Nanobody substitutions against a Lentisphaerota nucleotidyl transferase domain protein

The target is a polymerase nucleotidyl transferase domain-containing protein from Lentisphaerota, possibly just one domain of it: MCQLDRLQLLKAEIRRIAHRHHVSRIFVFGSCARREETPESDIDFLAEFNDNASLFDQIGMQQALSDMLKCKVDVIPSTSLSDPDFGAGVQKDMVAL

The starting binder is a 120-residue nanobody: QVQLQESGGGLVQAGGSLRLSCAASGRTFSIIEFAWFRQTPGKEREFVAAIRLSSGYTLYADSVKGRLTISRGNAKNTVSLQMNVLKPDDTAVYYCAAVARIDSRNKRYWGQGTQVTVSS

Structure prediction before any mutation:
């Protein structure tokens, strides 16, 4: 279950994990950002990875956040915003942490 | 530039095995990681497995642990995905990905995908 307020309270730790994985900015999007989540909803994060980040950073961050939050987590690179269908929806809803 | 070519996909019965291969060409000396992703229609690409070439360190999605194994292939600049105890849920297009480090920047490359179909 996603709770935008919970994520905001935990943002210092979320940012610490993100920074360890070469992420400069992190956002929540999707149902959690719209406050429309169900108990089955994933938590969707959008991450701006620095140029030195690797695939292991993306997946390692996803696993670390899932472990900390006790929820299934997806981490999507911000480069996916270039897809017009995906990017338009995400930019409309996303919330900075 | 790096080009990736997947092979080894096909039809297999549930419980069966399949071995995928991915060959890299072009500026392959800069490749630091390989990975496999998969995609079913209507869904985003899902991470399956990754390997860091320098150390051999591997990482797997929880849904595939113990059944799928990523390894360096026998040929230089290849990676393999050994797929055991296959389930219908493993049906997907499997994509090879590589990360190359160029001028302190990482760039990700994708293959065209290979279909894996697991029948019940």
């Amino acid at each position: 279950m996603c709770q935008l307020d919970r994520l905001q309270l935990l943002k210092a730790e979320i940012r610490r994990i993100a920074h360890r994985h070469h992420v400069s900015r992190i956002f929540v999007f999707g149902s959690c950002a719209r406050r429309e989540e169900t108990p089955e909803s994933d938590i969707d994060f959008l991450a701006e990875f620095n140029d030195n980040a690797s695939l292991f950073d993306q997946i390692g961050m996803q696993q670390a956040l899932s472990d900390m939050l006790k929820c299934k987590v997806d981490v999507i690179p911000s480069t996916s915003l270039s897809d017009p269908d995906f990017g338009a929806g995400v930019q409309k809803d996303m919330v900075a942490l | 530039q790096v080009q990736l070519q997947e092979s080894g996909g096909g039809l297999v019965q549930a419980g069966g095995s399949l071995r995928l291969s991915c060959a890299a060409s072009g500026r392959t000396f800069s490749i630091i990681e390989f990975a496999w992703f998969r995609q079913t229609p209507g869904k985003e690409r899902e991470f399956v497995a990754a390997i860091r070439l320098s150390s051999g360190y591997t990482l797997y999605a929880d849904s595939v642990k113990g059944r799928l194994t990523i390894s360096r292939g026998n040929a230089k600049n290849t990676v393999s995905l050994q797929m055991n105890v296959l389930k219908p849920d493993d049906t997907a297009v499997y994509y090879c990905a590589a990360v190359a480090r160029i001028d302190s920047r990482n760039k990700r490359y994708w293959g065209q995908g290979t279909q894996v179909t697991v029948s019940s």

This design has no dependable placement on the target. All structures and binding effects here are predicted, and none is measured. Each candidate is built from and compared with the baseline, the best design so far. Numbering is sequential along each chain, and residues are the binder's unless marked as the target's.

1. Problem: What does Tyr57Asp in CDR2 do? Solution: It brings a predicted gain and becomes the baseline. The binder now has a defined pose, with the small, acidic Asp57 grazing target Phe56. So light a contact does not by itself explain the improvement.

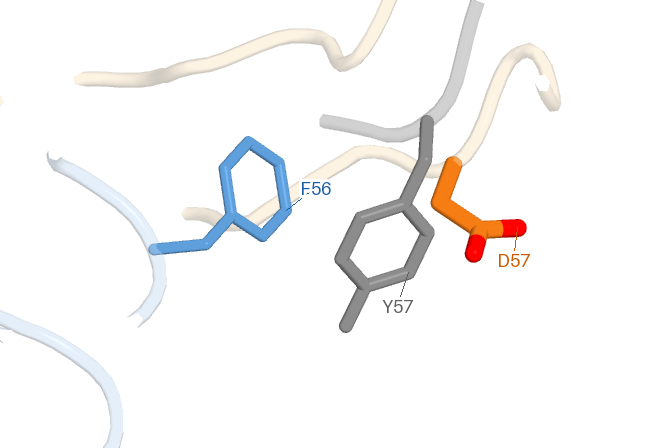
Tyr57Asp beside target Phe56, with the old side chain gray, the new one orange and target residues blue. Here and below, any dashes link polar atoms that lie close in one sampled model; the description keeps to bonds found in a majority of the models.

2. Problem: How do Glu33Asp in CDR1 and Val99Ala and Asp103Lys in CDR3 fare together? Solution: The candidate is more likely to bind, by the model, and all three are kept. The pose shifts. Asp33, like glutamate, hydrogen-bonds to target Ser54 and packs against target Phe56, but its backbone partner changes from target Leu55 to Phe56. Ala99 still meets target Leu55. Lys103 forms a salt bridge with target Asp51, which the old aspartate would tend to repel, and Arg52 pairs with target Asp57. Better charge matching plausibly helps, though no substitution is isolated.

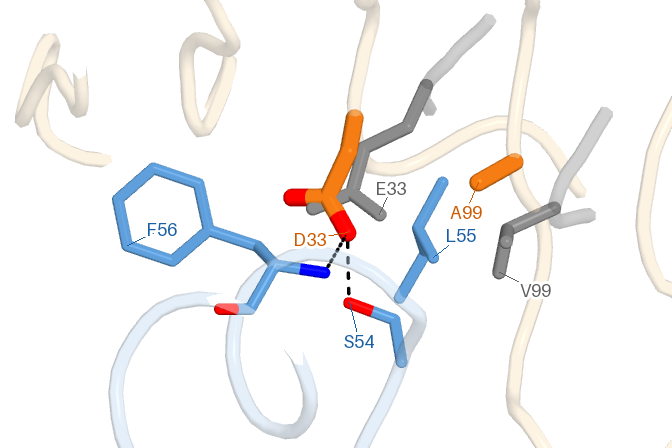
Glu33Asp and Val99Ala with target Ser54, Leu55 and Phe56.

3. Problem: What follows from Phe34Tyr in CDR1 with Lys103Asp and Ser104Gly in CDR3? Solution: A predicted loss follows, and the baseline stays. Position 34 remains off the interface and Gly104 only brushes target Asp51. Reversing the charge at 103 removes the salt bridge, while in the shifted pose Ile102 loses its hold on target Phe49 and Ala53. CDR3 seems less well anchored.

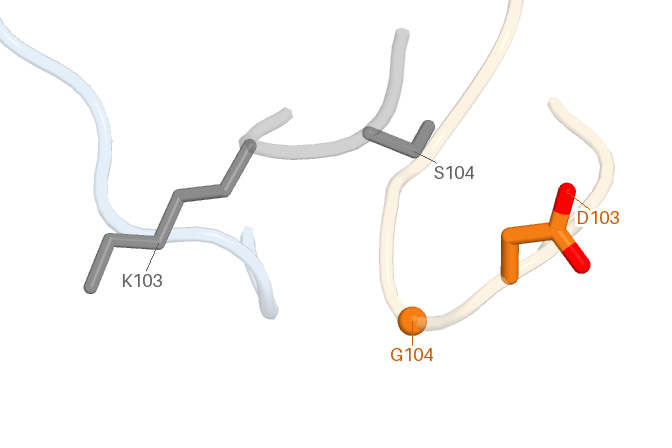
Lys103Asp and Ser104Gly, with the old binder overlaid on the new pose.

4. Problem: Can CDR3 take Arg101Gly, Ile102Val and Lys103Ala? Solution: By the model, this candidate is less likely to bind, so it is dropped. Arg101 touches the target only lightly, but Ile102 packs against target Phe49, Ala53, Ser54 and Pro77 and shares a backbone hydrogen bond with Ala53. The three smaller replacements merely skim target Asp51 in a shifted pose, without the salt bridge.

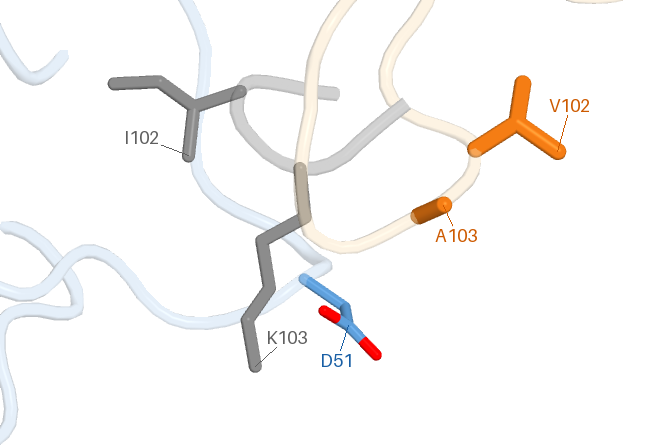
Ile102Val and Lys103Ala near target Asp51, with the old binder overlaid on the new pose.

5. Problem: What if Arg101Gly and Ile102Val come with Ser55Asp in CDR2 instead? Solution: This is also a predicted loss, leaving the baseline in place. Position 55 has no lasting contact either way. The pose moves, Gly101 leaves the target and Val102 lacks isoleucine's packing. Keeping Lys103 is evidently not enough.

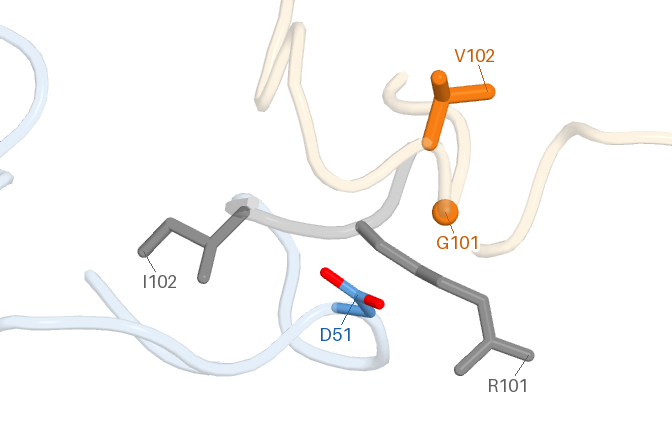
Ile102Val and Arg101Gly near target Asp51, with the old binder overlaid on the new pose.

6. Problem: How does Ile32Val in CDR1 combine with Ser55Asp and Ile102Val? Solution: The predicted loss is large, and none is kept. Both isoleucines pack against target Ser54 in the baseline, and each valine is a carbon shorter. The candidate has no reliable pose, so the cause cannot be traced.

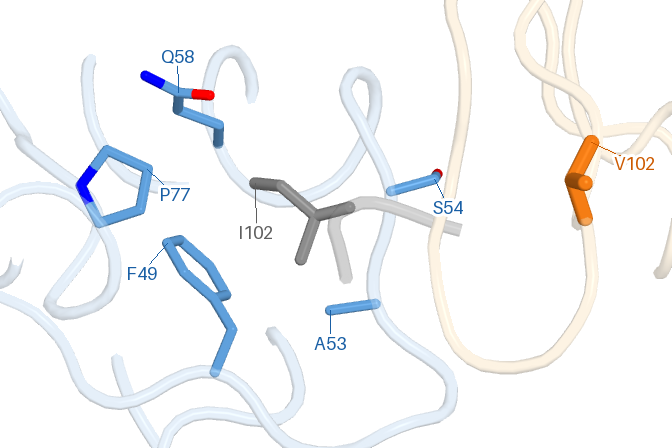
Ile102Val overlaid on the baseline pose, with target Phe49, Ala53, Ser54, Gln58 and Pro77.

7. Problem: What comes of Ile32Thr in CDR1 with Ile102Val and Arg108Tyr in CDR3? Solution: The model makes binding far less likely, and the baseline holds. Tyr108 packs against target Leu55 as arginine does, but Thr32 hardly reaches target Ser54 and Val102 disengages. The shifted pose also costs the Lys103 salt bridge and Asp33's bond to the target backbone, which new Asn106 contacts apparently cannot offset.

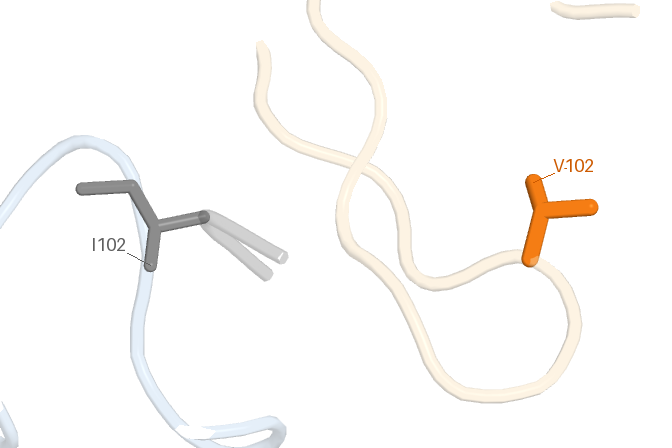
Ile102Val, with the old binder overlaid on the new pose.

8. Problem: What is the effect of Ile32Gln and Asp33His in CDR1 with Thr58Trp in CDR2? Solution: They produce a large predicted loss and are discarded. No dependable pose remains. Histidine may fit poorly where aspartate accepts hydrogen bonds, but polar Gln32 or bulky Trp58, replacing a threonine that just reaches target Phe56, could also contribute.

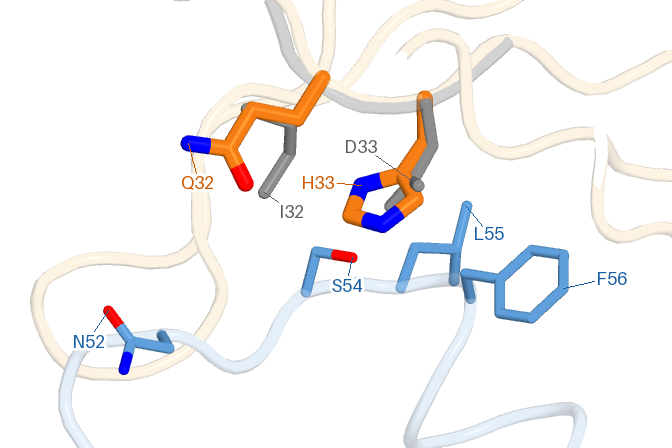
Asp33His and Ile32Gln overlaid on the baseline pose, with target Asn52, Ser54, Leu55 and Phe56.

9. Problem: What does Ile32Ser in CDR1 do alone? Solution: It gives a predicted loss and is not kept. Packing against target Ser54 dwindles to a faint touch. This position may prefer a branched, nonpolar side chain to a polar one.

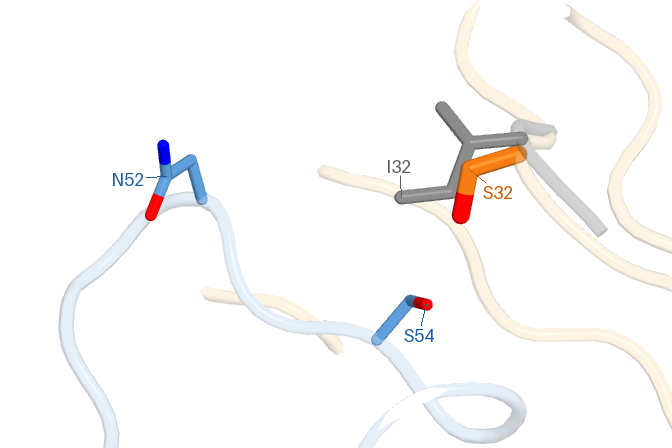
Ile32Ser with target Asn52 and Ser54.

10. Problem: What does Lys107Tyr in CDR3 do alone? Solution: Binding becomes more likely, by the model, making this the baseline. Lysine has no stable contact, whereas tyrosine lightly meets target Gln58 and Pro77. Its ring and hydroxyl may suit this partly polar, partly nonpolar patch.

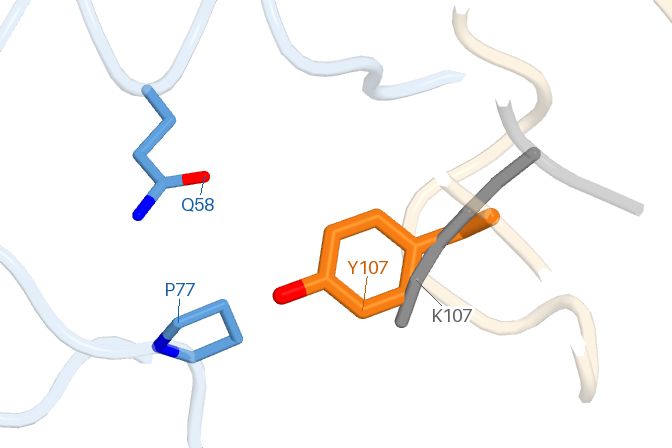
Lys107Tyr with target Gln58 and Pro77.

11. Problem: How do Arg52Ile and Leu59Pro in CDR2 fare with Tyr107Glu in CDR3? Solution: The result is a large predicted loss, and the baseline stays. The model cannot place this candidate with confidence. In the baseline, Arg52 packs against target Phe56 and pairs with target Asp57, while Leu59 covers target Phe56, Ile59 and Gly60. Isoleucine cannot form that salt bridge, proline may distort the backbone, and glutamate lacks the ring at 107.

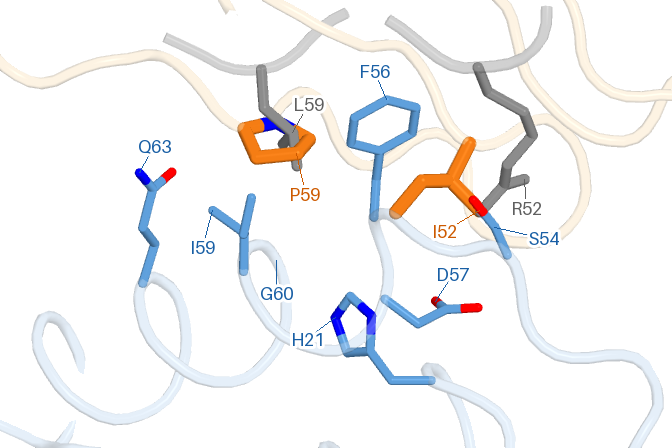
Leu59Pro and Arg52Ile with target His21, Ser54, Phe56, Asp57, Ile59, Gly60 and Gln63.

12. Problem: What happens when Asp33Glu alone restores the original CDR1 residue? Solution: The candidate is far less likely to bind, by the model, and is dropped. Asp33 hydrogen-bonds to target Ser54 and the backbone of target Phe56, but with glutamate no reliable pose emerges. The charge is unchanged, so length probably matters. Glutamate makes similar bonds in an earlier pose, yet seems to fit this arrangement poorly.

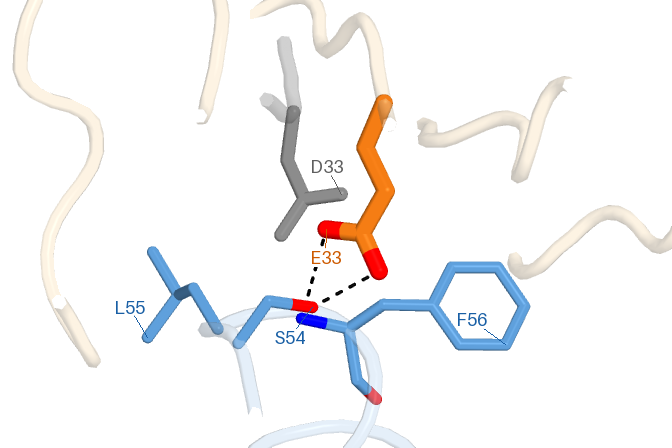
Asp33Glu with target Ser54, Leu55 and Phe56.

13. Problem: What about Ile32Val in CDR1 with Ala100Ser and Arg108Leu in CDR3? Solution: Together they yield a predicted gain and form the new baseline. Val32 and Leu108 touch target Ser54 and Leu55, respectively, more lightly than their predecessors, and position 100 still skims both. Tyr107 gains a hydrogen bond to target Gln58, while Arg101 loses one to target Asn52 and Leu59 leaves target Gly60. These contacts do not clearly explain the gain, but they show that tight packing at 32 is dispensable here.

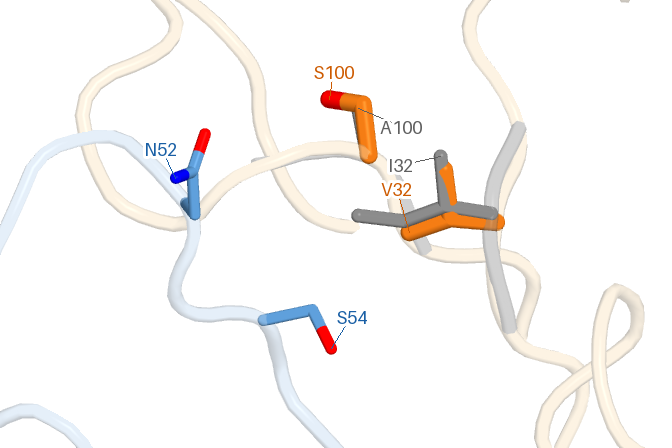
Ala100Ser and Ile32Val with target Asn52 and Ser54.

14. Problem: What results from Arg52Ser in CDR2 with Arg101Asn and Tyr107Trp in CDR3? Solution: The model gives a predicted loss, so the baseline stands. Trp107 trades tyrosine's hydrogen bond for packing against target Leu55, Gln58 and Pro77. Ser52 still meets target Phe56 but forms no salt bridge, Asn101 lets go of target Asn52, and Asp33 loses its hydrogen bonds. The added packing apparently cannot replace those polar contacts.

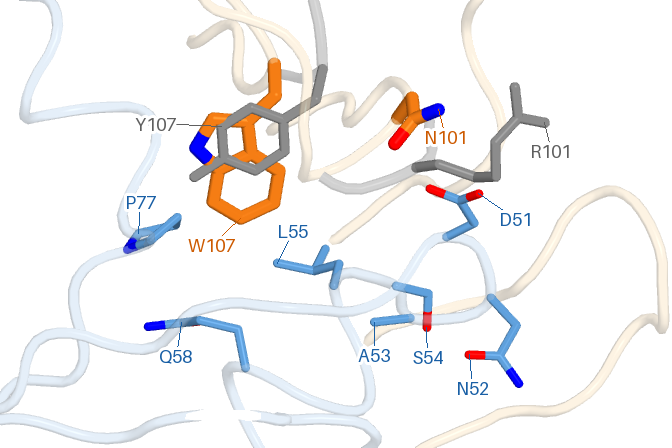
Tyr107Trp and Arg101Asn with target Asp51 through Leu55, Gln58 and Pro77.

15. Problem: How does CDR3 respond to Ser100Ala, Ile102Val and Lys103Ala? Solution: The candidate is less likely to bind, by the model, and is set aside. Ala100 keeps serine's light contacts, and this time Val102 retains all of isoleucine's partners. Ala103, however, gives up packing against target Asn50 and Asp51, along with the salt bridge. That is the likeliest cause, though it is not isolated.

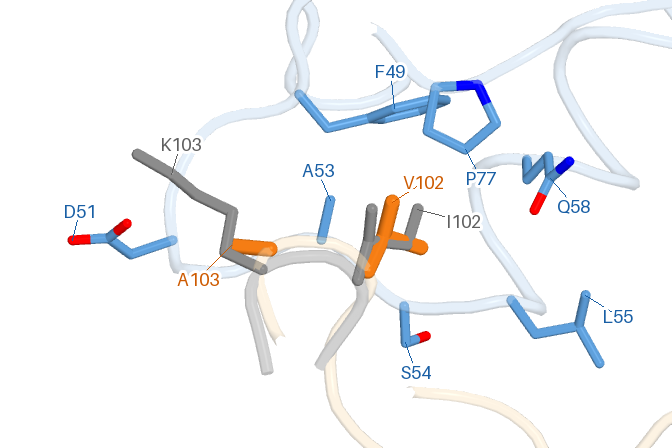
Ile102Val and Lys103Ala with target Phe49, Asp51, Ala53, Ser54, Leu55, Gln58 and Pro77.

16. Problem: What do Asp33Asn in CDR1, Leu59Tyr in CDR2 and Ile102Val in CDR3 do? Solution: They cause a large predicted loss, and none carries forward. No dependable pose survives. Neutral asparagine may be a poorer partner for target Ser54 and the neighboring backbone, and tyrosine may crowd target Phe56 and Ile59 where leucine fits. Valine's share is unknown.

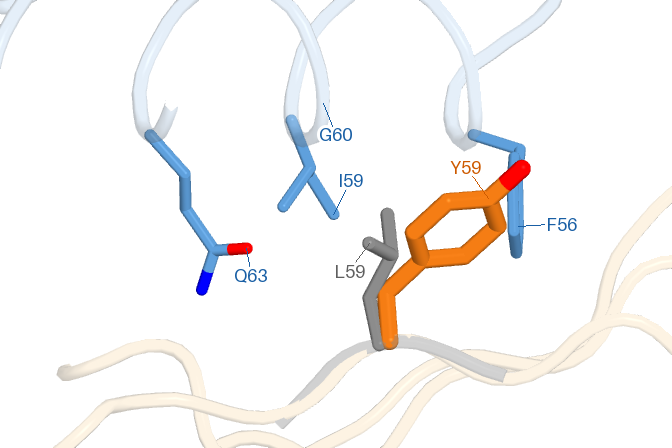
Leu59Tyr overlaid on the baseline pose, with target Phe56, Ile59, Gly60 and Gln63.

The best design is candidate 13, a large predicted gain over the start, with a confidently modelled interface. It carries Ile32Val, Glu33Asp, Tyr57Asp, Val99Ala, Ala100Ser, Asp103Lys, Lys107Tyr and Arg108Leu: QVQLQESGGGLVQAGGSLRLSCAASGRTFSIVDFAWFRQTPGKEREFVAAIRLSSGDTLYADSVKGRLTISRGNAKNTVSLQMNVLKPDDTAVYYCAAASRIKSRNYLYWGQGTQVTVSS

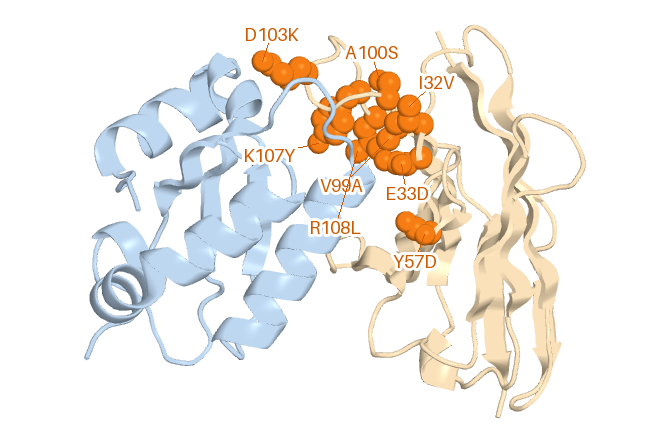
The final complex, with the target pale blue, the binder pale orange and side chains that differ from the start as orange spheres.

The predictions favor a binder that grips the target's loop at Asn50 to Ser54 and the helix after it. Aspartate at 33 has the clearest support, hydrogen-bonding to target Ser54 and the backbone of target Leu55 and Phe56. Arg52, Asp57 and Leu59 surround target Phe56, while Leu59 and framework Phe47 cover target Ile59. Positive side chains at 52 and 103 complement target Asp57 and Asp51. In CDR3, the favored design has isoleucine at 102 against target Phe49, Ala53 and Pro77, and tyrosine at 107 reaching target Gln58.

The predictions argue against lengthening Asp33 or placing serine at 32, where nonpolar isoleucine and valine both appear workable. Other replacements at 33, removing the positive charges, replacing Leu59 and shortening Ile102 also accompany predicted losses, but only in combinations, so those cautions are less certain.